Designing a nanobody against Pseudomonas OsmE

The surface this nanobody covers on OsmE, an osmotically inducible lipoprotein from Pseudomonas, runs from a helix through a short loop and along a strand, then takes in a second loop and part of another strand. It is mostly made of small or uncharged polar residues. The structures and binding effects described here may be plausible, but all are computed and none is measured.

The target sequence: MTQQLLAATGLLACLAGCAGMNETYRTFADQPLVAQVHKGMSQQEVQSIAGAPLATQARSADQGTCNDYQLSKAGRQQAYHVSFDVAGRVDHTGFTSCSERESEERARASTGYGGMGGGGY

The starting nanobody, of 125 residues: QVQLQESGGGLVQAGGSLRLSCAASGRTSSIYFYGWFRQAPGKEREFVATIDVKYGITYYTDSVKGRFTISRDNAKNTVYLQMNSLKPDDTAVYYCAAADSDYVRLGDISSYDYWGQGTQVTVSS

Backbone model:
């Protein structure tokens, strides 16, 4: 007999977060910073597209730097970050601040099993 | 505990070039960023360029991008500003700055903890 598990693959876990990010993406997708900046670009290329960032931060969970930007459209304001690896090439972008991205990266690093047994063994 | 000393300012014709130097001394191992700012008469001090110490990534205000280059000699603890294609509007006192924080707002002077005394750059037409 055929068992059909209706994998409502719907998926997923991102329900609340993904809905907000989809709306944010659609709102700001035509902004040059969002549309034209992608992995592998240098800071000089990013600045030619989007101008100087508001701020920069040394990353500590990973190595490299992170730039803070603020997007504006139709009276709406949105944080955006562009991070760079040790070679100065874009490795991540997203609709959060560098501080929020750093916290997320730090949280991911701390769930590694290497640190969990740290009792004085 | 960081001292900064600028040099290399002077008078130059429009279209000319000048290289500023900033010698850093003291507890420089704690510095995350060096920068250049400038102040024209009657105006507020404004951001020109910043370099991150560890990775050498550079940032510029839009009006100088392509004409000015910030760089650093790690061995000498010296930061440079190469200024090419100078315009009369570049006339200002140029200040070297340093931040011992891992975060700077590029245009915010309060992000930078240490300052030099400035060097005058005058661009004549």

Both chains are numbered sequentially, so nanobody positions follow no antibody numbering scheme. At the start, the binder's CDR3 lies along the target strand from L54 to A58, pairing backbone to backbone. CDR1 touches the same strand, CDR2 covers the area around target T65, and framework residues reach the helix. Each candidate is made from the best design so far, called the reference, and compared with it.

What happens with Y55M? In the binder's CDR2, Y55 rests against target Q63, G64, T65 and V86 and hydrogen bonds to the G64 backbone. Predicted affinity is about the same, and the reference stays. Methionine keeps only the contacts with G64 and V86, while binder K54 gains a hydrogen bond to target Q63 and the framework's bonds to the helix rearrange. The tyrosine's own hydrogen bond appears dispensable.

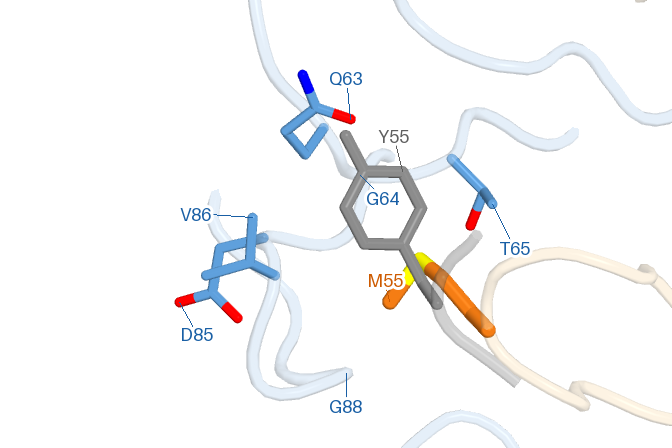
Y55M near target Q63, G64, T65 and V86, with the old side chain gray, the new one orange and target residues blue. Only one of the repeated predictions is pictured each time, with dashes for its possible hydrogen bonds; some don't hold up in repeat predictions, and the text doesn't count them.

How does L106N fare? This CDR3 leucine sits against target P53 and makes a backbone hydrogen bond with L54. The candidate is far less likely to bind, by the model, and has no reliable placement on the target. Asparagine is close to leucine in size but polar, so it probably makes a poor partner for the proline's hydrocarbon ring.

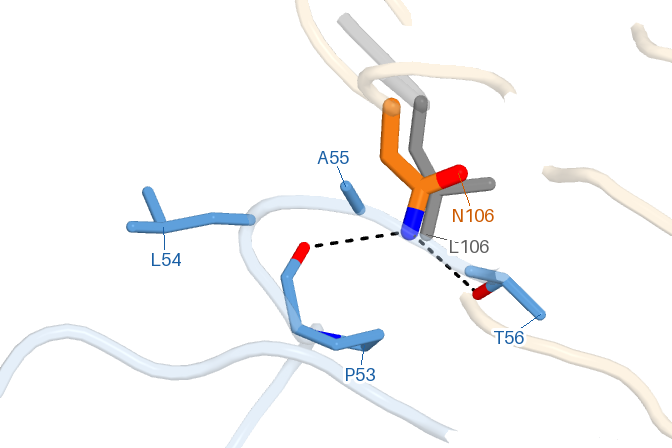
L106N beside target P53, L54, A55 and T56.

What about I57T+Y103N? Binder I57, in CDR2, touches target Q43, T65 and G88, while Y103, in CDR3, lies over A55 and Q57. Predicted affinity falls sharply, and the model cannot settle on a complex. Both changes shrink a side chain and remove nonpolar surface, so either or both could be responsible.

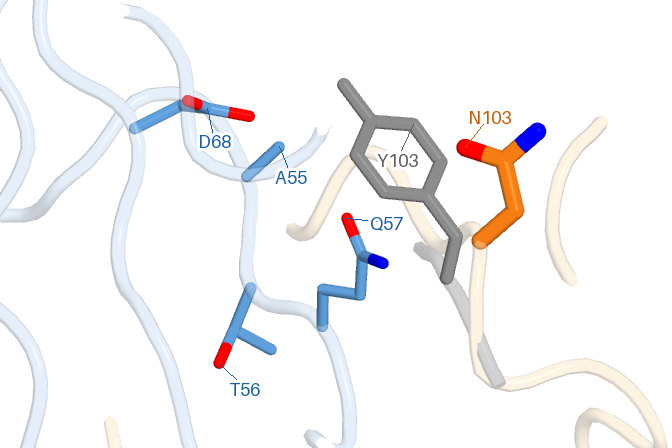
Y103N, laid onto the earlier design's pose, near target A55, T56 and Q57.

What does L106Y do to the leucine's site, against target P53 and L54? By the model, binding becomes much less likely, with no dependable pose. Aromatic rings often stack well on proline, but this one may be too large or too flat to fit where the two backbones meet.

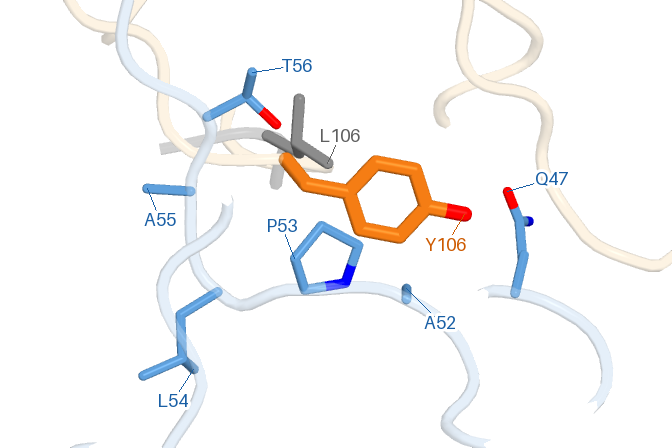
L106Y with target A52, P53, L54 and A55.

How does the binder respond to I57R+V104L? I57 contacts target Q43, T65 and G88, and V104, in the middle of the CDR3 pairing, hydrogen bonds to T56 backbone to backbone. Predicted affinity is far lower, and the docking is uncertain. Arginine brings length and charge to a packing site, while leucine gives up the beta branching that favors an extended strand. This candidate cannot separate the two effects.

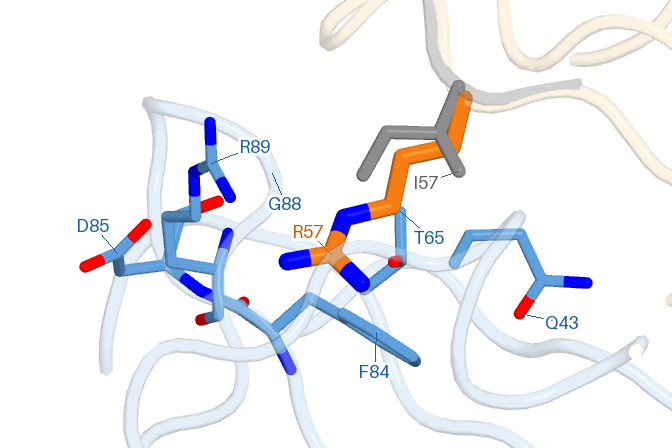
I57R, laid onto the earlier design's pose, near target Q43, T65 and G88.

What follows from F33L? The binder's CDR1 phenylalanine presses on target T56. The model finds this candidate much less likely to bind and cannot place it with confidence. Leucine is also hydrophobic, so the loss suggests that the ring's reach or flat shape matters.

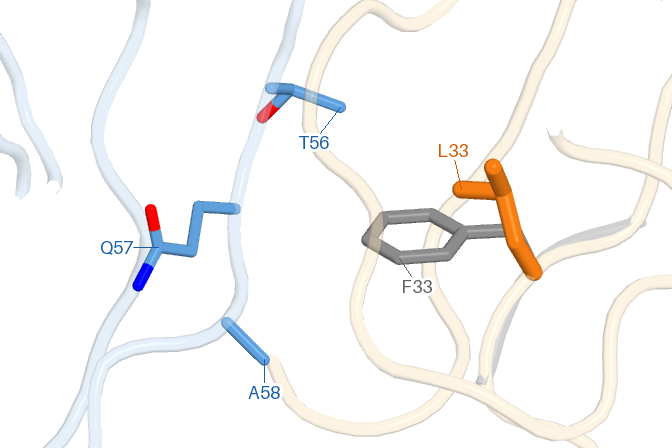
F33L, laid onto the earlier design's pose, beside target T56, Q57 and A58.

And V104K? The valine's contact with the target is its backbone bond to T56. Predicted affinity drops steeply, leaving no trustworthy pose. Lysine has the same backbone atoms, so that contact alone does not explain the result. Valine may help hold CDR3 in shape for pairing, or the site may not tolerate a long, charged side chain.

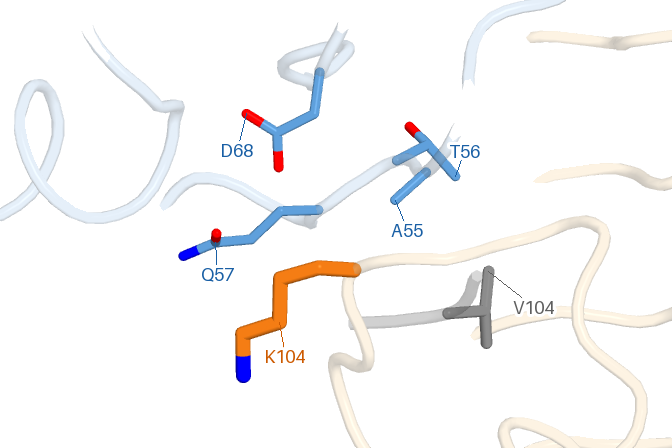
V104K, laid onto the earlier design's pose, near target A55, T56, Q57 and D68.

Where does T58Q lead? Binder T58, in CDR2, only grazes target Q43. The candidate is about as likely to bind as the reference, by the model, and is not kept. Glutamine makes the same marginal contact, suggesting that this side chain contributes little.

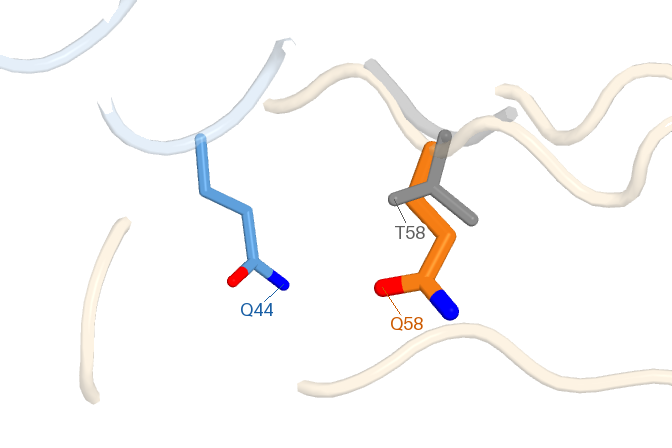
T58Q near target Q44.

What is the effect of Y55N, replacing the tyrosine that covers target Q63, G64, T65 and V86? Predicted affinity is much lower, and no convincing complex emerges. Since methionine is tolerated here, losing the ring is unlikely to be the whole cause. Asparagine is probably too short and polar to cover this patch.

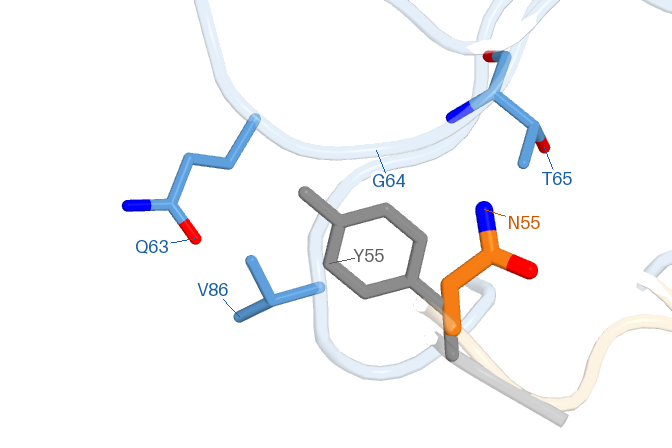
Y55N, laid onto the earlier design's pose, with target Q63, G64, T65 and V86.

How does Y55L compare, at that same site on the target's Q63 to T65 stretch and V86? Predicted affinity is essentially unchanged, so tyrosine stays. Like methionine, leucine touches G64 and V86, and the framework's bonds to the helix shift in the same way. Together, these candidates suggest that position 55 needs some nonpolar bulk but is flexible about its shape.

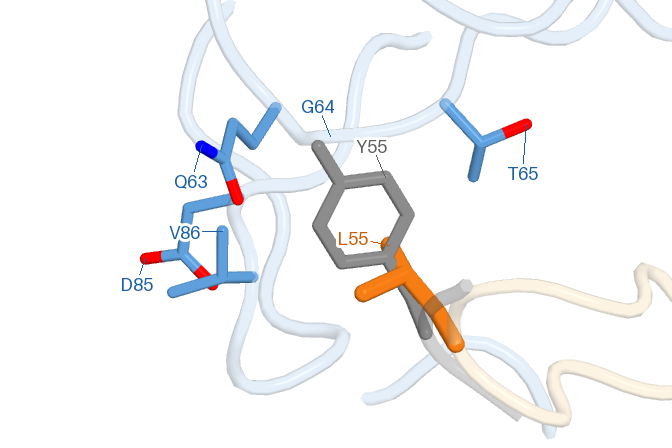
Y55L near target G64, T65 and V86.

What comes of Y32P+D102E? Both binder residues meet target A58, Y32 through packing from CDR1 and D102 through a backbone hydrogen bond from CDR3. By the model, binding is neither clearly more nor less likely, and the reference holds. Proline makes no lasting contact, while glutamate keeps the backbone bond and adds packing on A58. Framework bonds from D62 and K65 to target Q47 and S48 are lost. The two changes may each be neutral, or they may offset one another.

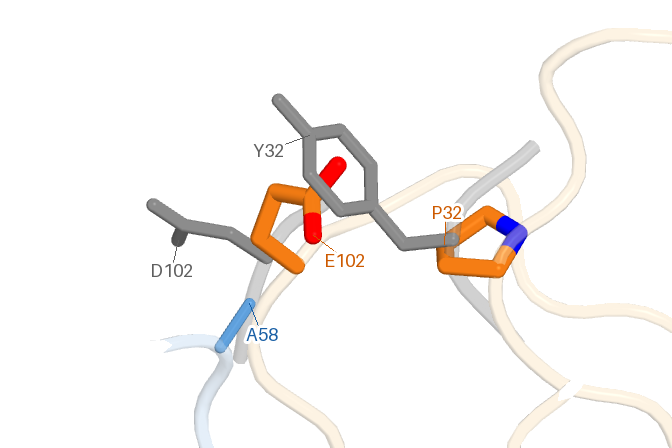
Y32P+D102E around target A58.

What about D102S, at the aspartate whose backbone pairs with target A58? Predicted affinity is far higher, and this candidate becomes the reference. Serine keeps the backbone bond, and binder K65 gains one to the backbone of target Q47. Meanwhile binder Y32, Y55 and Y59 lose their packing on target A58, V86 and Q43, respectively. These contacts do not readily explain so large a gain. One possibility is that a small, neutral side chain sits more easily beside the paired strands than a carboxylate, which is costly to shield from water.

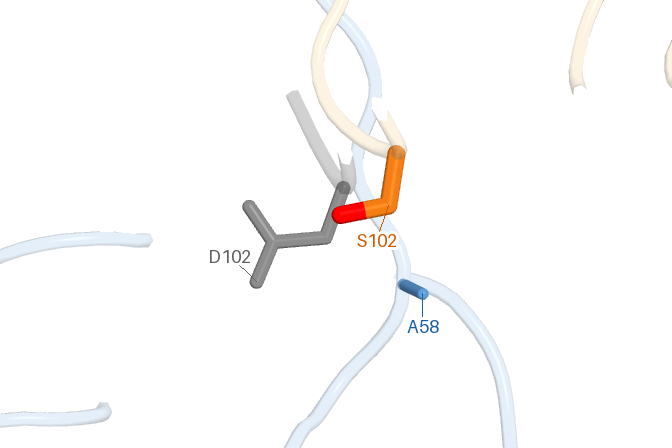
D102S next to target A58.

With S102 in place, how does L106H do? The leucine it replaces lies on target P53 and pairs with the L54 backbone. The candidate is far less likely to bind, by the model, and its position on the target is unresolved. Histidine is both polar and flat. Taken with asparagine and tyrosine, it suggests that this site favors leucine's branched, aliphatic shape.

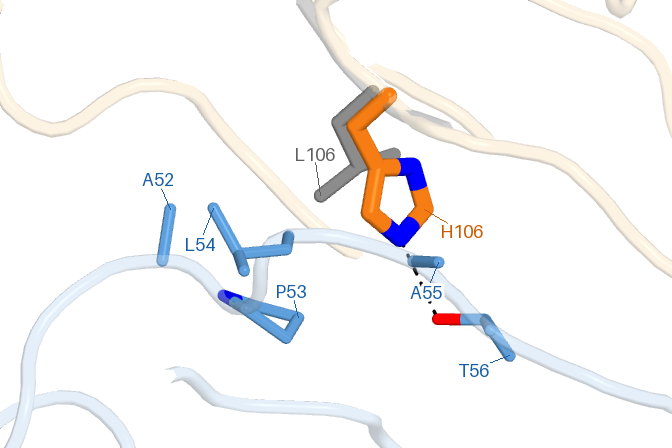
L106H beside target A52, P53, L54 and A55.

What does F33Y do to the binder ring that rests on target T56? Predicted affinity rises, and the change joins D102S in the reference. Tyrosine packs on T56 just as phenylalanine does. No new hydrogen bond to the target appears, so the contacts leave the gain unexplained, though the hydroxyl may suit these partly polar surroundings.

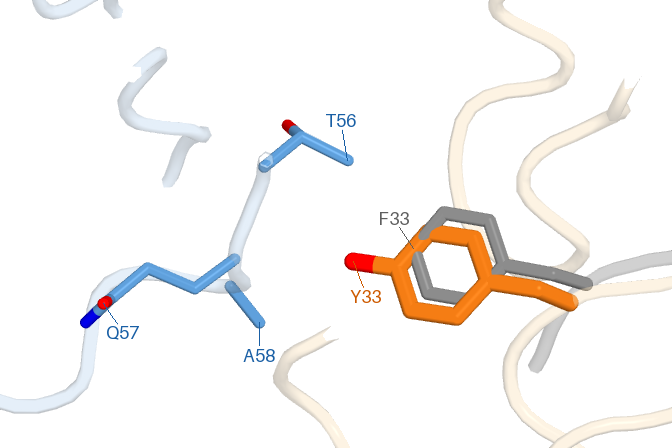
F33Y with target T56, Q57 and A58.

What happens with D100N+G107A? Neither of these CDR3 residues is in steady contact with the target. The model rates the candidate more likely to bind, and both changes are carried forward. The new residues make no steady contact either, so any benefit is presumably indirect. Asparagine removes a negative charge and alanine restricts backbone motion, either of which might favor the loop's bound shape. Neither can be credited alone.

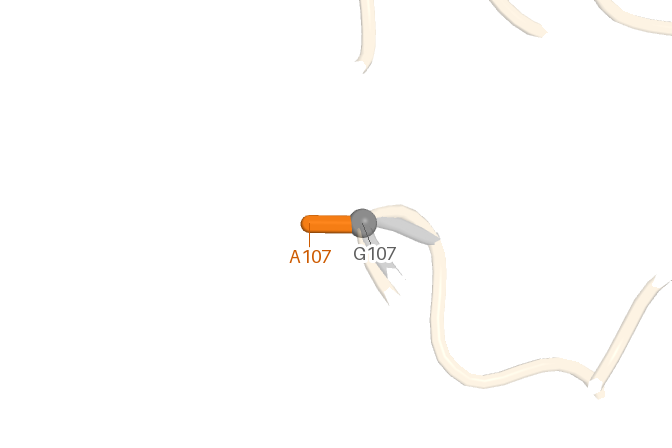
G107A, with no target residue close enough to be drawn.

How does Y33F+Y103F fare? Binder Y33 rests on target T56 and Y103 on A55 and Q57, and each change removes a hydroxyl. Predicted affinity is lower, so both tyrosines stay. The phenylalanines keep the same contacts. Undoing the earlier gain at position 33 could account for the decline, which leaves the effect of Y103F uncertain.

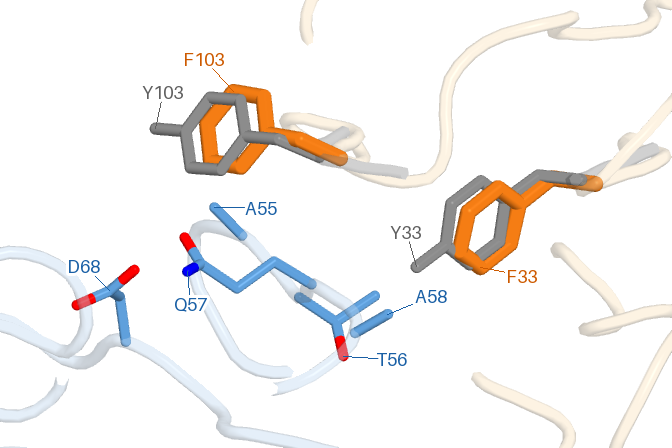
Y33F+Y103F along target A55, T56, Q57 and A58.

What is the result of Y33R, replacing the ring on target T56? Binding is much less likely, by the model. Arginine still touches T56, but binder Y59 loses both its packing and its hydrogen bond there, forming contacts with target A52 and N67 instead. The binder's Y60 backbone also gains a bond to target Q47. A flexible, charged side chain seems to unsettle the arrangement around T56 that an aromatic ring supports.

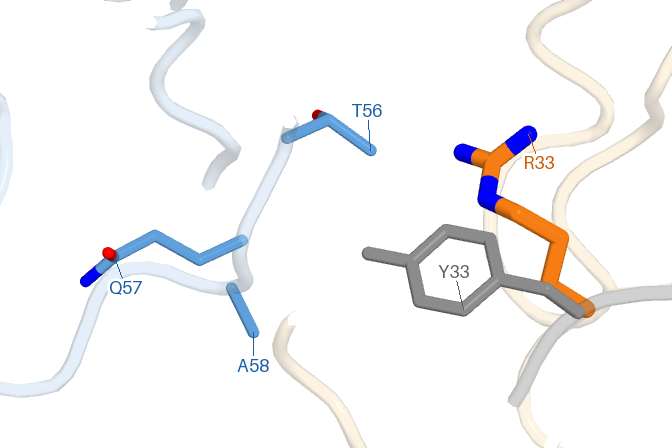
Y33R near target T56, Q57 and A58.

And I57K? In the current reference, the binder's isoleucine leans on target Q43. Predicted affinity is far lower, and the model finds no reliable binding arrangement. This time position 57 changes alone. The result suggests a need for a compact hydrophobic side chain, consistent with the earlier paired changes that put threonine or arginine here.

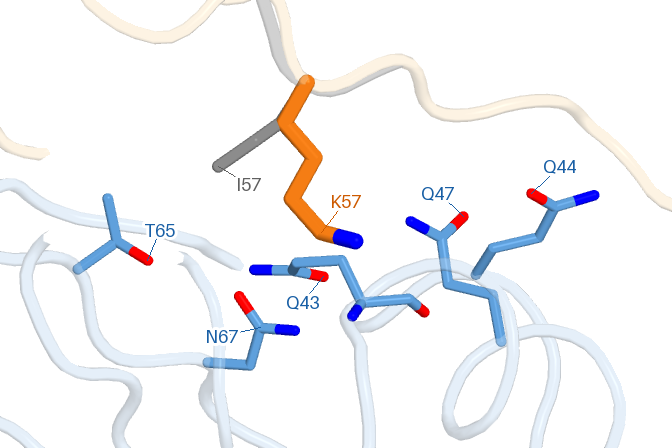
I57K, laid onto the earlier design's pose, near target Q43, Q47, T65 and N67.

The best design overall carries F33Y+D100N+D102S+G107A. Its predicted affinity is far higher than that of the starting nanobody, and its interface is modelled with confidence.

Its sequence: QVQLQESGGGLVQAGGSLRLSCAASGRTSSIYYYGWFRQAPGKEREFVATIDVKYGITYYTDSVKGRFTISRDNAKNTVYLQMNSLKPDDTAVYYCAAANSSYVRLADISSYDYWGQGTQVTVSS

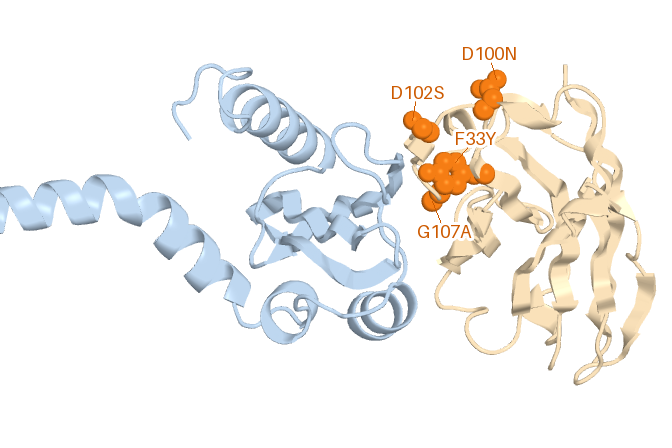
The final complex, with the target pale blue, the binder pale orange and side chains that differ from the start shown as orange spheres.

For this target, the predictions favor a CDR3 that pairs with the exposed strand, with the backbones of binder S102, V104 and L106 bonded to target A58, T56 and L54. They favor small, neutral serine over aspartate at 102, valine at 104, and leucine at 106 against target P53. Binder Y103 and R105 cover target A55, although Y103 is never changed alone and R105 is untested. Away from the contact surface, N100 and A107 are favored as a pair.

Around that strand, the model prefers an aromatic ring at binder position 33, ideally tyrosine, on target T56. Position 55 takes tyrosine, methionine or leucine over target G64, and position 57 favors isoleucine against target Q43. Binder Y59, also untested, bridges target Q47, P53 and T56, while binder T58 and K65 hydrogen bond to target Q47. The changes predicted to harm binding, and so best avoided, are long, positively charged side chains at 33, 57 or 104, leucine at 33, asparagine at 55, and polar or aromatic replacements for L106.